# Side-chain swaps in a nanobody against a DUF6973 protein

The starting design was a 118-residue nanobody (VHH), modelled against a DUF6973 domain-containing protein from Enterobacterales. All the complexes described here were computed, and every outcome is a prediction drawn from them rather than a measurement.

Target: MALEEHYEDYKNLSKQITESEKVFFVNDPYSIPIIHSAAQEASNETKRLFGINGHNDLSDAFRHCYFAAMLSRNLGYYDALDYLNAHESSPNNPIREKRMDTQNNYIGADIGRTQKRNSELSAMCFQAAQGGKLALY

Starting design: EVQLVESGGGLVQPGRSLTLSCAASGFTLPIYNMGWYRQAPGKQRELVAAINRTSTFYADSVKGRFTISRDNAKNSIYLQMNSLRPEDTALYYCAAFVIDGLVLKFYWGQGTQVTVSS

Residues are numbered sequentially along each chain, not by an antibody scheme. The binder's CDR3 lay alongside a target strand, with Leu102, Leu104 and Phe106 making backbone hydrogen bonds to target Ile17, Lys15 and Leu13, respectively. Binder Phe97 rested on target Ile32 and Pro33 in a neighbouring helix, while CDR1 and CDR2 covered target Pro29, Tyr30, Pro33 and Ile34. The framework also took part, reaching target residues including Tyr10, His36 and Asn44.

Each trial was compared with the incumbent, the best design up to that point.

## Trial 1: V103I

V103I left predicted binding about the same, so the starting design remained the incumbent. In CDR3, Val103 had only grazed the target from Ser14 to Ile17. Isoleucine, one carbon larger, settled against target Gln16, but that small addition brought no evident benefit.

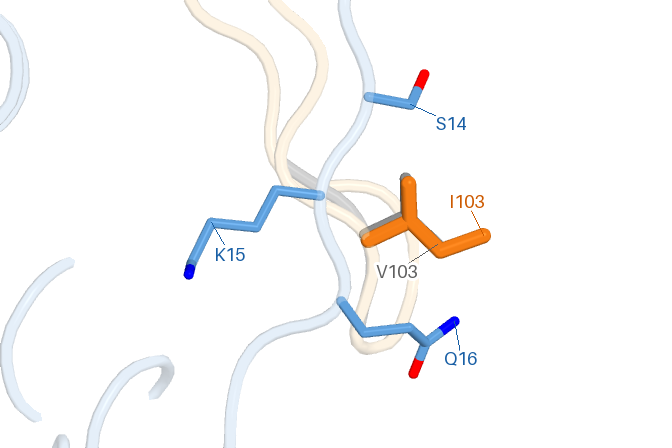
V103I, with the old side chain in gray, the new one in orange, and target Ser14, Lys15 and Gln16 in blue. Only one of the repeated predictions is pictured each time, with dashes for its possible hydrogen bonds; a bond that most other predictions lack is treated as absent in the text.

## Trial 2: S55Y+F97M

S55Y+F97M gave a poorer predicted binder and was dropped. Ser55 in CDR2 had touched target Tyr30, and Phe97 in CDR3 had covered target Ile32 and Pro33. The variant could not be placed reliably. Flexible methionine may have been a poor substitute for a flat ring, or tyrosine may have crowded CDR2; the pair did not separate these possibilities.

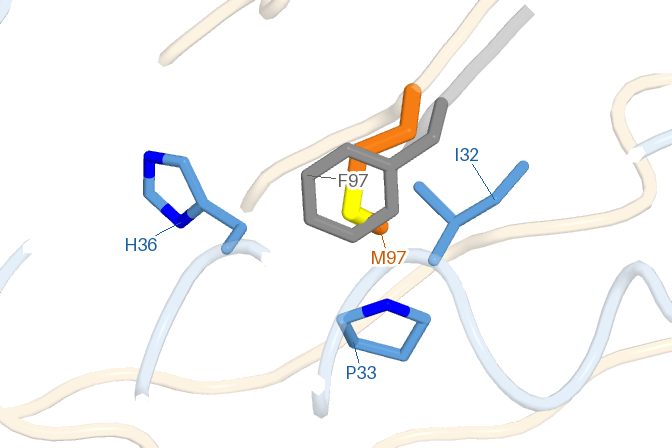
F97M beside target Ile32, Pro33 and His36.

## Trial 3: L104W

With L104W, the modelled interaction became far weaker, and the incumbent stayed. Leu104 in CDR3 had paired its backbone with target Lys15 while its side chain met target Ile32, linking strand and helix. No dependable pose emerged for tryptophan, whose double ring was probably too large for that space.

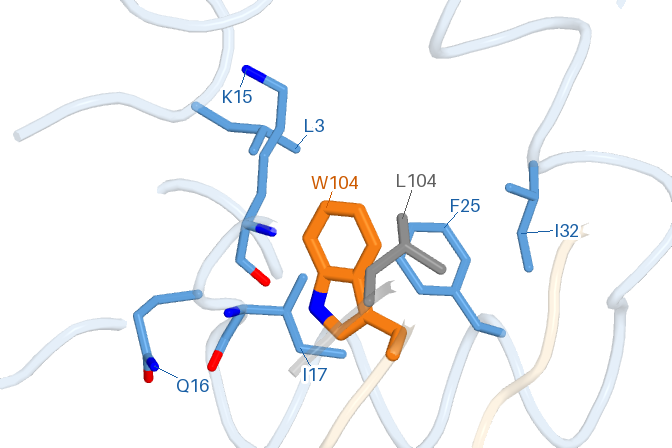
L104W laid onto the earlier design's pose, among target Leu3, Lys15, Gln16, Ile17, Phe25 and Ile32.

## Trial 4: F97G+G101L

F97G+G101L came out far behind in the prediction and was discarded, its placement uncertain. The first swap removed the ring that had lain on target Ile32 and Pro33. The second replaced a CDR3 glycine whose backbone had hydrogen-bonded to target Lys22. Lost hydrophobic packing, a loop deprived of glycine's flexibility, or both could have been responsible.

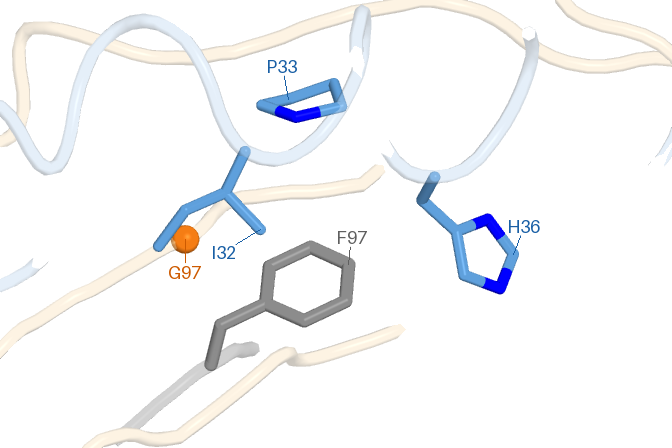
F97G with target Ile32, Pro33 and His36.

## Trial 5: L102P

L102P was predicted to bind worse and was not kept. Binder Leu102 had leaned on target Glu19 and Lys22 and shared a backbone hydrogen bond with target Ile17. Proline lacks an amide hydrogen and restricts the backbone, so it may have disrupted that pairing, although there was no trustworthy pose to confirm this.

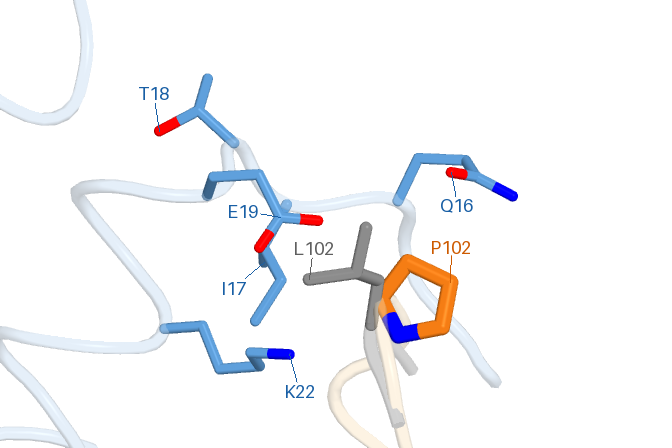
L102P near target Gln16, Ile17, Thr18, Glu19 and Lys22.

## Trial 6: S55K

S55K made no appreciable difference to the prediction, and the incumbent kept its serine. Both residues touched target Tyr30 from CDR2. The long, positively charged lysine found no new partner, which suggested a position with room to spare.

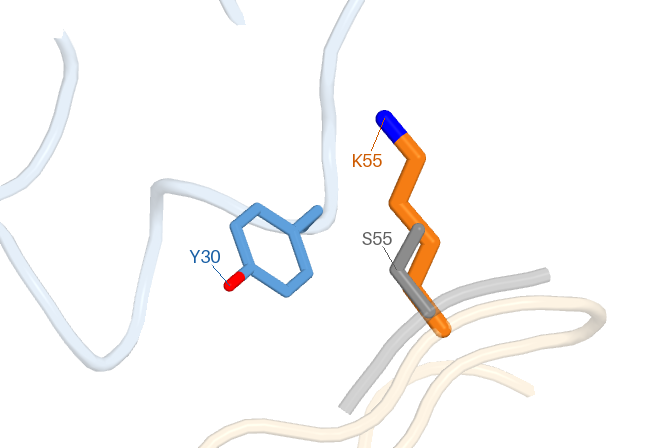
S55K next to target Tyr30.

## Trial 7: N52S+V103I

N52S+V103I produced a better predicted binder, which became the incumbent. In CDR2, Asn52 had contacted target Tyr30, whereas the smaller serine met both Pro29 and Tyr30. Binder Ile103 again reached target Gln16. Since V103I alone had changed little, the gain probably depended on Ser52 fitting more closely against the helix, either by itself or together with Ile103.

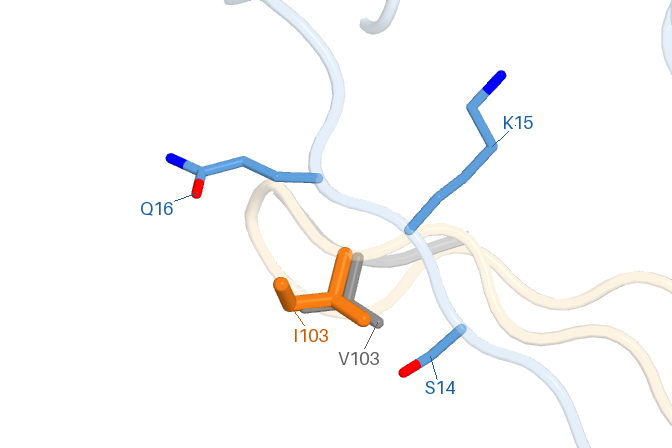
V103I alongside target Ser14, Lys15 and Gln16.

## Trial 8: F106S

F106S came out level with the incumbent in the prediction and was not adopted. Serine gave up the ring's contacts with target Leu13, Lys15 and His36 but preserved the backbone bond to Leu13. Elsewhere, binder Tyr32 picked up target Val26 and Pro29, binder Tyr107 met target Asn12, and binder Tyr37 lost a hydrogen bond to target Pro33. The ring seemed dispensable, perhaps because other contacts compensated.

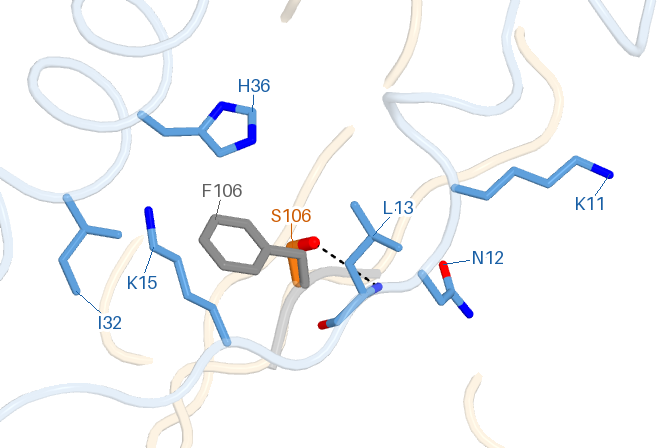
F106S with target Lys11, Asn12, Leu13, Lys15, Ile32 and His36.

## Trial 9: S55E+Y107F

After S55E+Y107F, predicted binding was essentially unchanged, and neither swap was retained. Glu55 still touched target Tyr30 but brought its negative charge near target Asp28. In CDR3, Tyr107 had merely brushed target Asn12, and phenylalanine found no consistent partner. Binder Ser52 and Phe106 lost contact with target Pro29 and Lys15, respectively. Both swapped positions appeared tolerant, even with like charges close together.

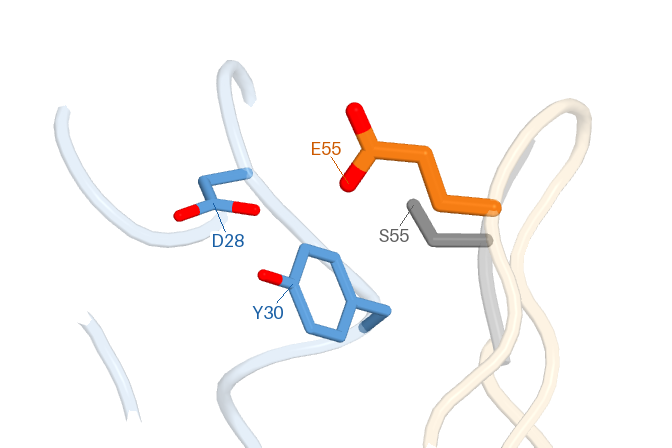
S55E beside target Asp28 and Tyr30.

## Trial 10: N33A

N33A made the modelled interaction far stronger and was carried forward. In CDR1, Asn33 had rested on target Pro29; alanine sat against target Pro33 instead. Binder Tyr32 gained target Val26 and Pro29, and binder Phe106 gained target Ser14, while framework Trp108 lost target Lys11. A methyl group plausibly suited this nonpolar, proline-bearing surface better than an amide, which is costly to bury without hydrogen-bond partners.

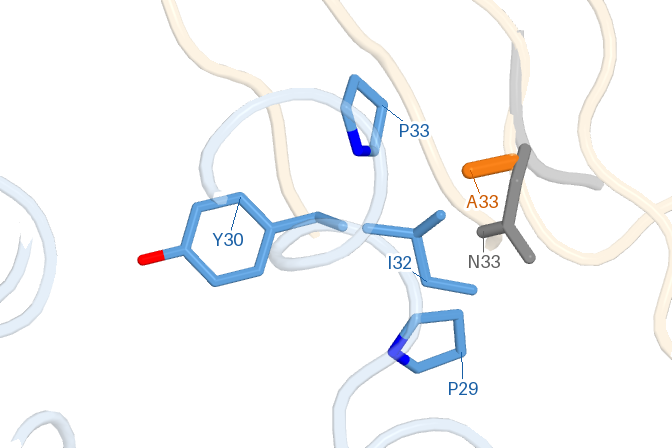
N33A facing target Pro29, Tyr30, Ile32 and Pro33.

## Trial 11: F57Y+F106E

F57Y+F106E fell behind in the prediction and was set aside. In CDR2, Tyr57 kept phenylalanine's contacts with target Tyr30 and Ile34 but lost Asn74. Glu106 held on to target Leu13 and His36, adding a hydrogen bond to the histidine, but lost Ser14 and Lys15. Framework Arg45 also lost its backbone hydrogen bond to target Tyr10. These losses, or the cost of partly burying a charge, may have outweighed the new bond.

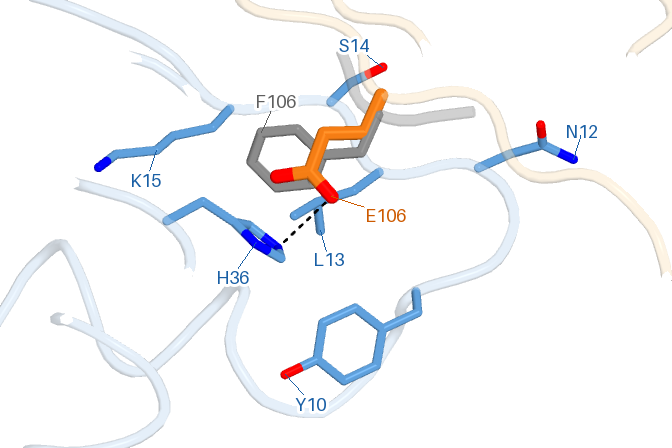
F106E among target Tyr10, Asn12, Leu13, Ser14, Lys15 and His36.

## Trial 12: F97Y+F106S

F97Y+F106S was predicted to bind better, and both swaps entered the incumbent. Tyr97 preserved the ring's packing against target Ile32, Pro33 and His36 and added a hydrogen bond to His36. Ser106 drew back to target Leu13 alone, keeping the backbone pairing and making a further hydrogen bond there. Binder Ile103 gained target Ser14 and Lys15, while framework Tyr37 and Arg45 lost their hydrogen bonds to target His36 and Tyr10.

F106S had been neutral in an earlier incumbent, which pointed toward the tyrosine hydroxyl. However, F97Y was never tried alone, and the smaller serine may have helped by making room near the histidine.

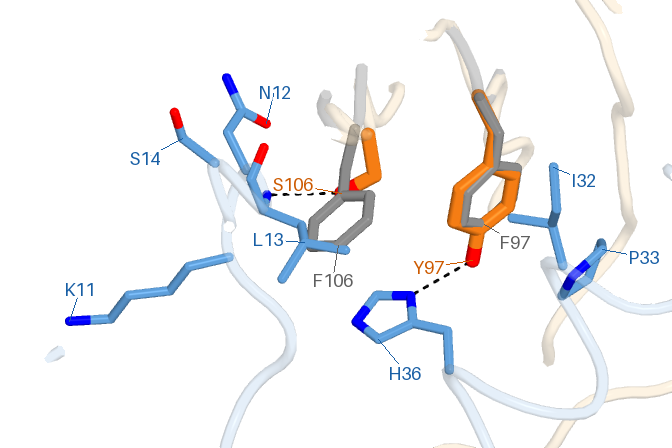
F97Y and F106S with target Lys11, Asn12, Leu13, Ser14, Ile32, Pro33 and His36.

## Trial 13: Y97R+L102Y

Y97R+L102Y yielded a far poorer predicted binder, with no reliable placement, and the incumbent stood. Arginine put a charge where Tyr97 had covered target Ile32 and Pro33 and bonded to His36. Tyrosine put a bulky ring where Leu102 had met target Glu19 and Lys22. Either change could have upset the seating of CDR3.

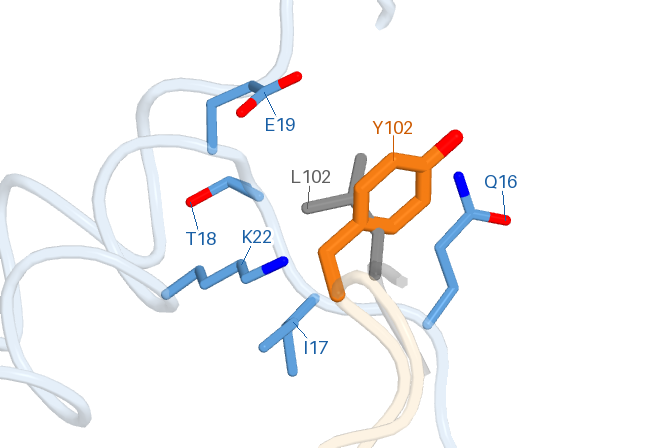
L102Y superimposed on the earlier design's pose, with target Gln16, Ile17, Thr18, Glu19 and Lys22.

## Trial 14: F57H

F57H weakened the modelled interaction, so phenylalanine stayed. Histidine touched the same target residues, Tyr30, Ile34 and Asn74, and the contacts therefore did not explain the decline. Its smaller, more polar ring may have been a poorer match for a largely hydrophobic patch.

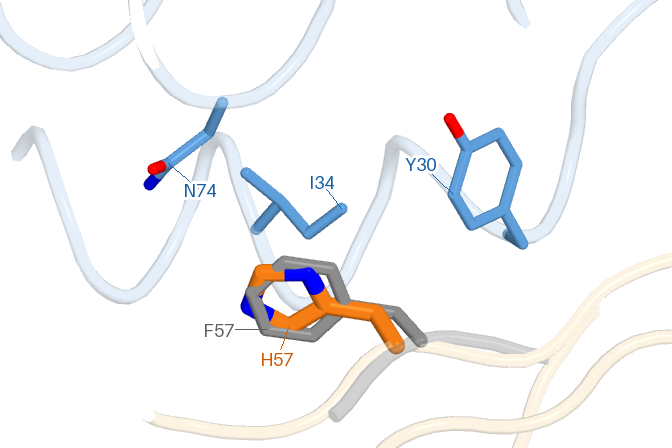
F57H against target Tyr30, Ile34 and Asn74.

## Trial 15: Y32L

Y32L came out ahead in the prediction and joined the incumbent. The CDR1 tyrosine had lain on target Val26 and Pro29, whereas leucine reached target Ile32. Binder Ile99 also gained contact with target Ile17. The branched side chain may have filled out the hydrophobic cluster that binder Tyr97 and Leu104 already formed around target Ile32.

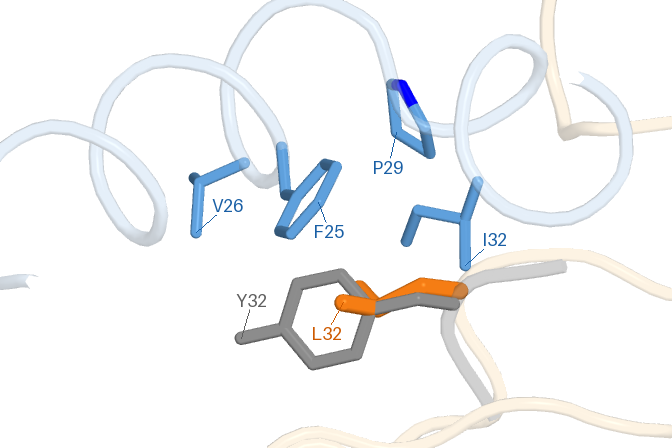
Y32L near target Phe25, Val26, Pro29 and Ile32.

## Trial 16: F57V+L104R

F57V+L104R was predicted to bind far worse and was rejected. Valine removed the ring that had spanned target Tyr30, Ile34 and Asn74. Arginine replaced a leucine nestled among target Ile17, Phe25 and Ile32. A long, charged side chain would probably fit that greasy pocket badly, but with two swaps and an uncertain pose, neither could be singled out.

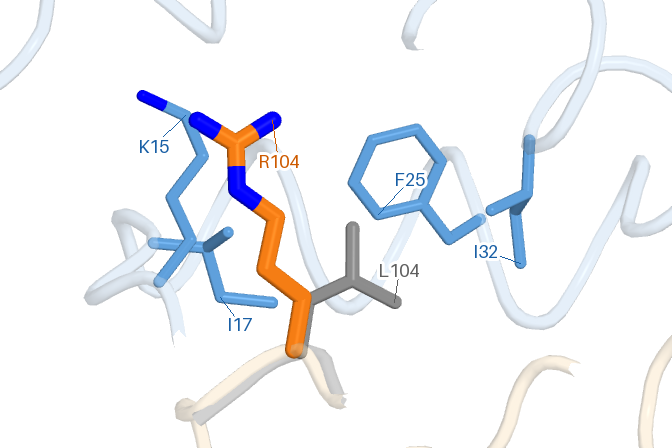
L104R laid onto the earlier design's pose, with target Lys15, Ile17, Phe25 and Ile32.

## Trial 17: I103L+S106M

With I103L+S106M, the design was a poorer predicted binder, and the incumbent was unchanged. Ile103 had lain along target Ser14, Lys15 and Gln16, while leucine only skimmed the last two. Met106 kept the backbone bond and added packing against target Leu13 and His36. Framework Trp108 gained a backbone hydrogen bond to target Asn12, but binder Leu104 lost target Phe25. A looser fit along the strand, where beta-branched isoleucine is generally well suited, may have outweighed the additions.

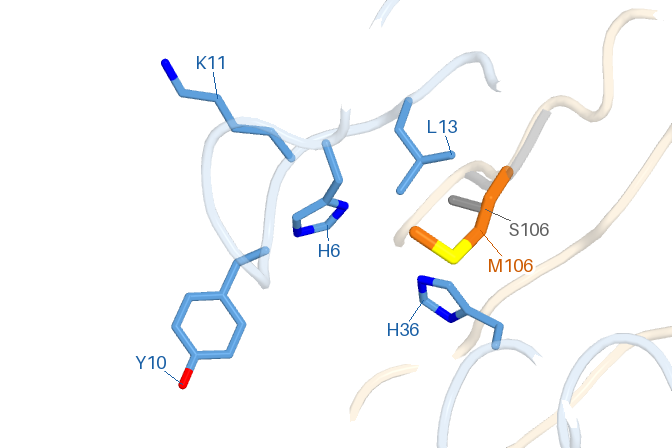
S106M among target His6, Tyr10, Lys11, Leu13 and His36.

## The final design

The best design overall was the incumbent from trial 15, carrying Y32L+N33A+N52S+F97Y+V103I+F106S. It was a far better predicted binder than the start, and its interface was modelled with confidence.

Final design: EVQLVESGGGLVQPGRSLTLSCAASGFTLPILAMGWYRQAPGKQRELVAAISRTSTFYADSVKGRFTISRDNAKNSIYLQMNSLRPEDTALYYCAAYVIDGLILKSYWGQGTQVTVSS

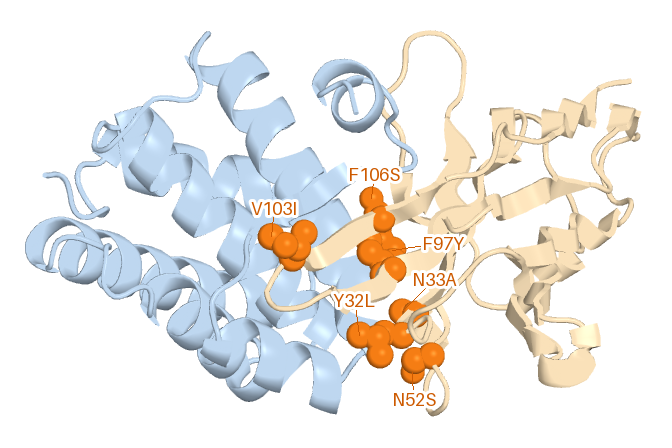
The whole final complex, with the target in pale blue, the binder in pale orange, and side chains that differ from the start as orange spheres.

## What this target wants from a binder

The predictions favored a CDR3 that paired its backbone with target Ile17, Lys15 and Leu13 through binder positions 102, 104 and 106. Leucine suited 102 and 104, with Leu104 filling the space among target Ile17, Phe25 and Ile32. Binder position 97 did best with an aromatic ring over target Ile32 and Pro33, particularly tyrosine bonded to target His36 in the company of binder Ser106.

Along the target helix, the predictions preferred leucine at binder position 32, a small alanine at 33 and phenylalanine at 57, as well as serine at 52 when combined with Ile103. Framework Tyr37, Gln44, Leu47 and Trp108 completed the interface but were never varied. Binder positions 55 and 107 tolerated some change without benefit, and 106 did not need a large side chain.

On these predictions, the swaps to avoid were proline at 102, tryptophan at 104 and histidine at 57. Arginine at 97 or 104 and other losses of the ring at 97 also looked unfavorable, although they were tried only in pairs. Overall, the models favored intact backbone pairing, supported by nonpolar side chains sized to the space around target Ile32 and Pro33.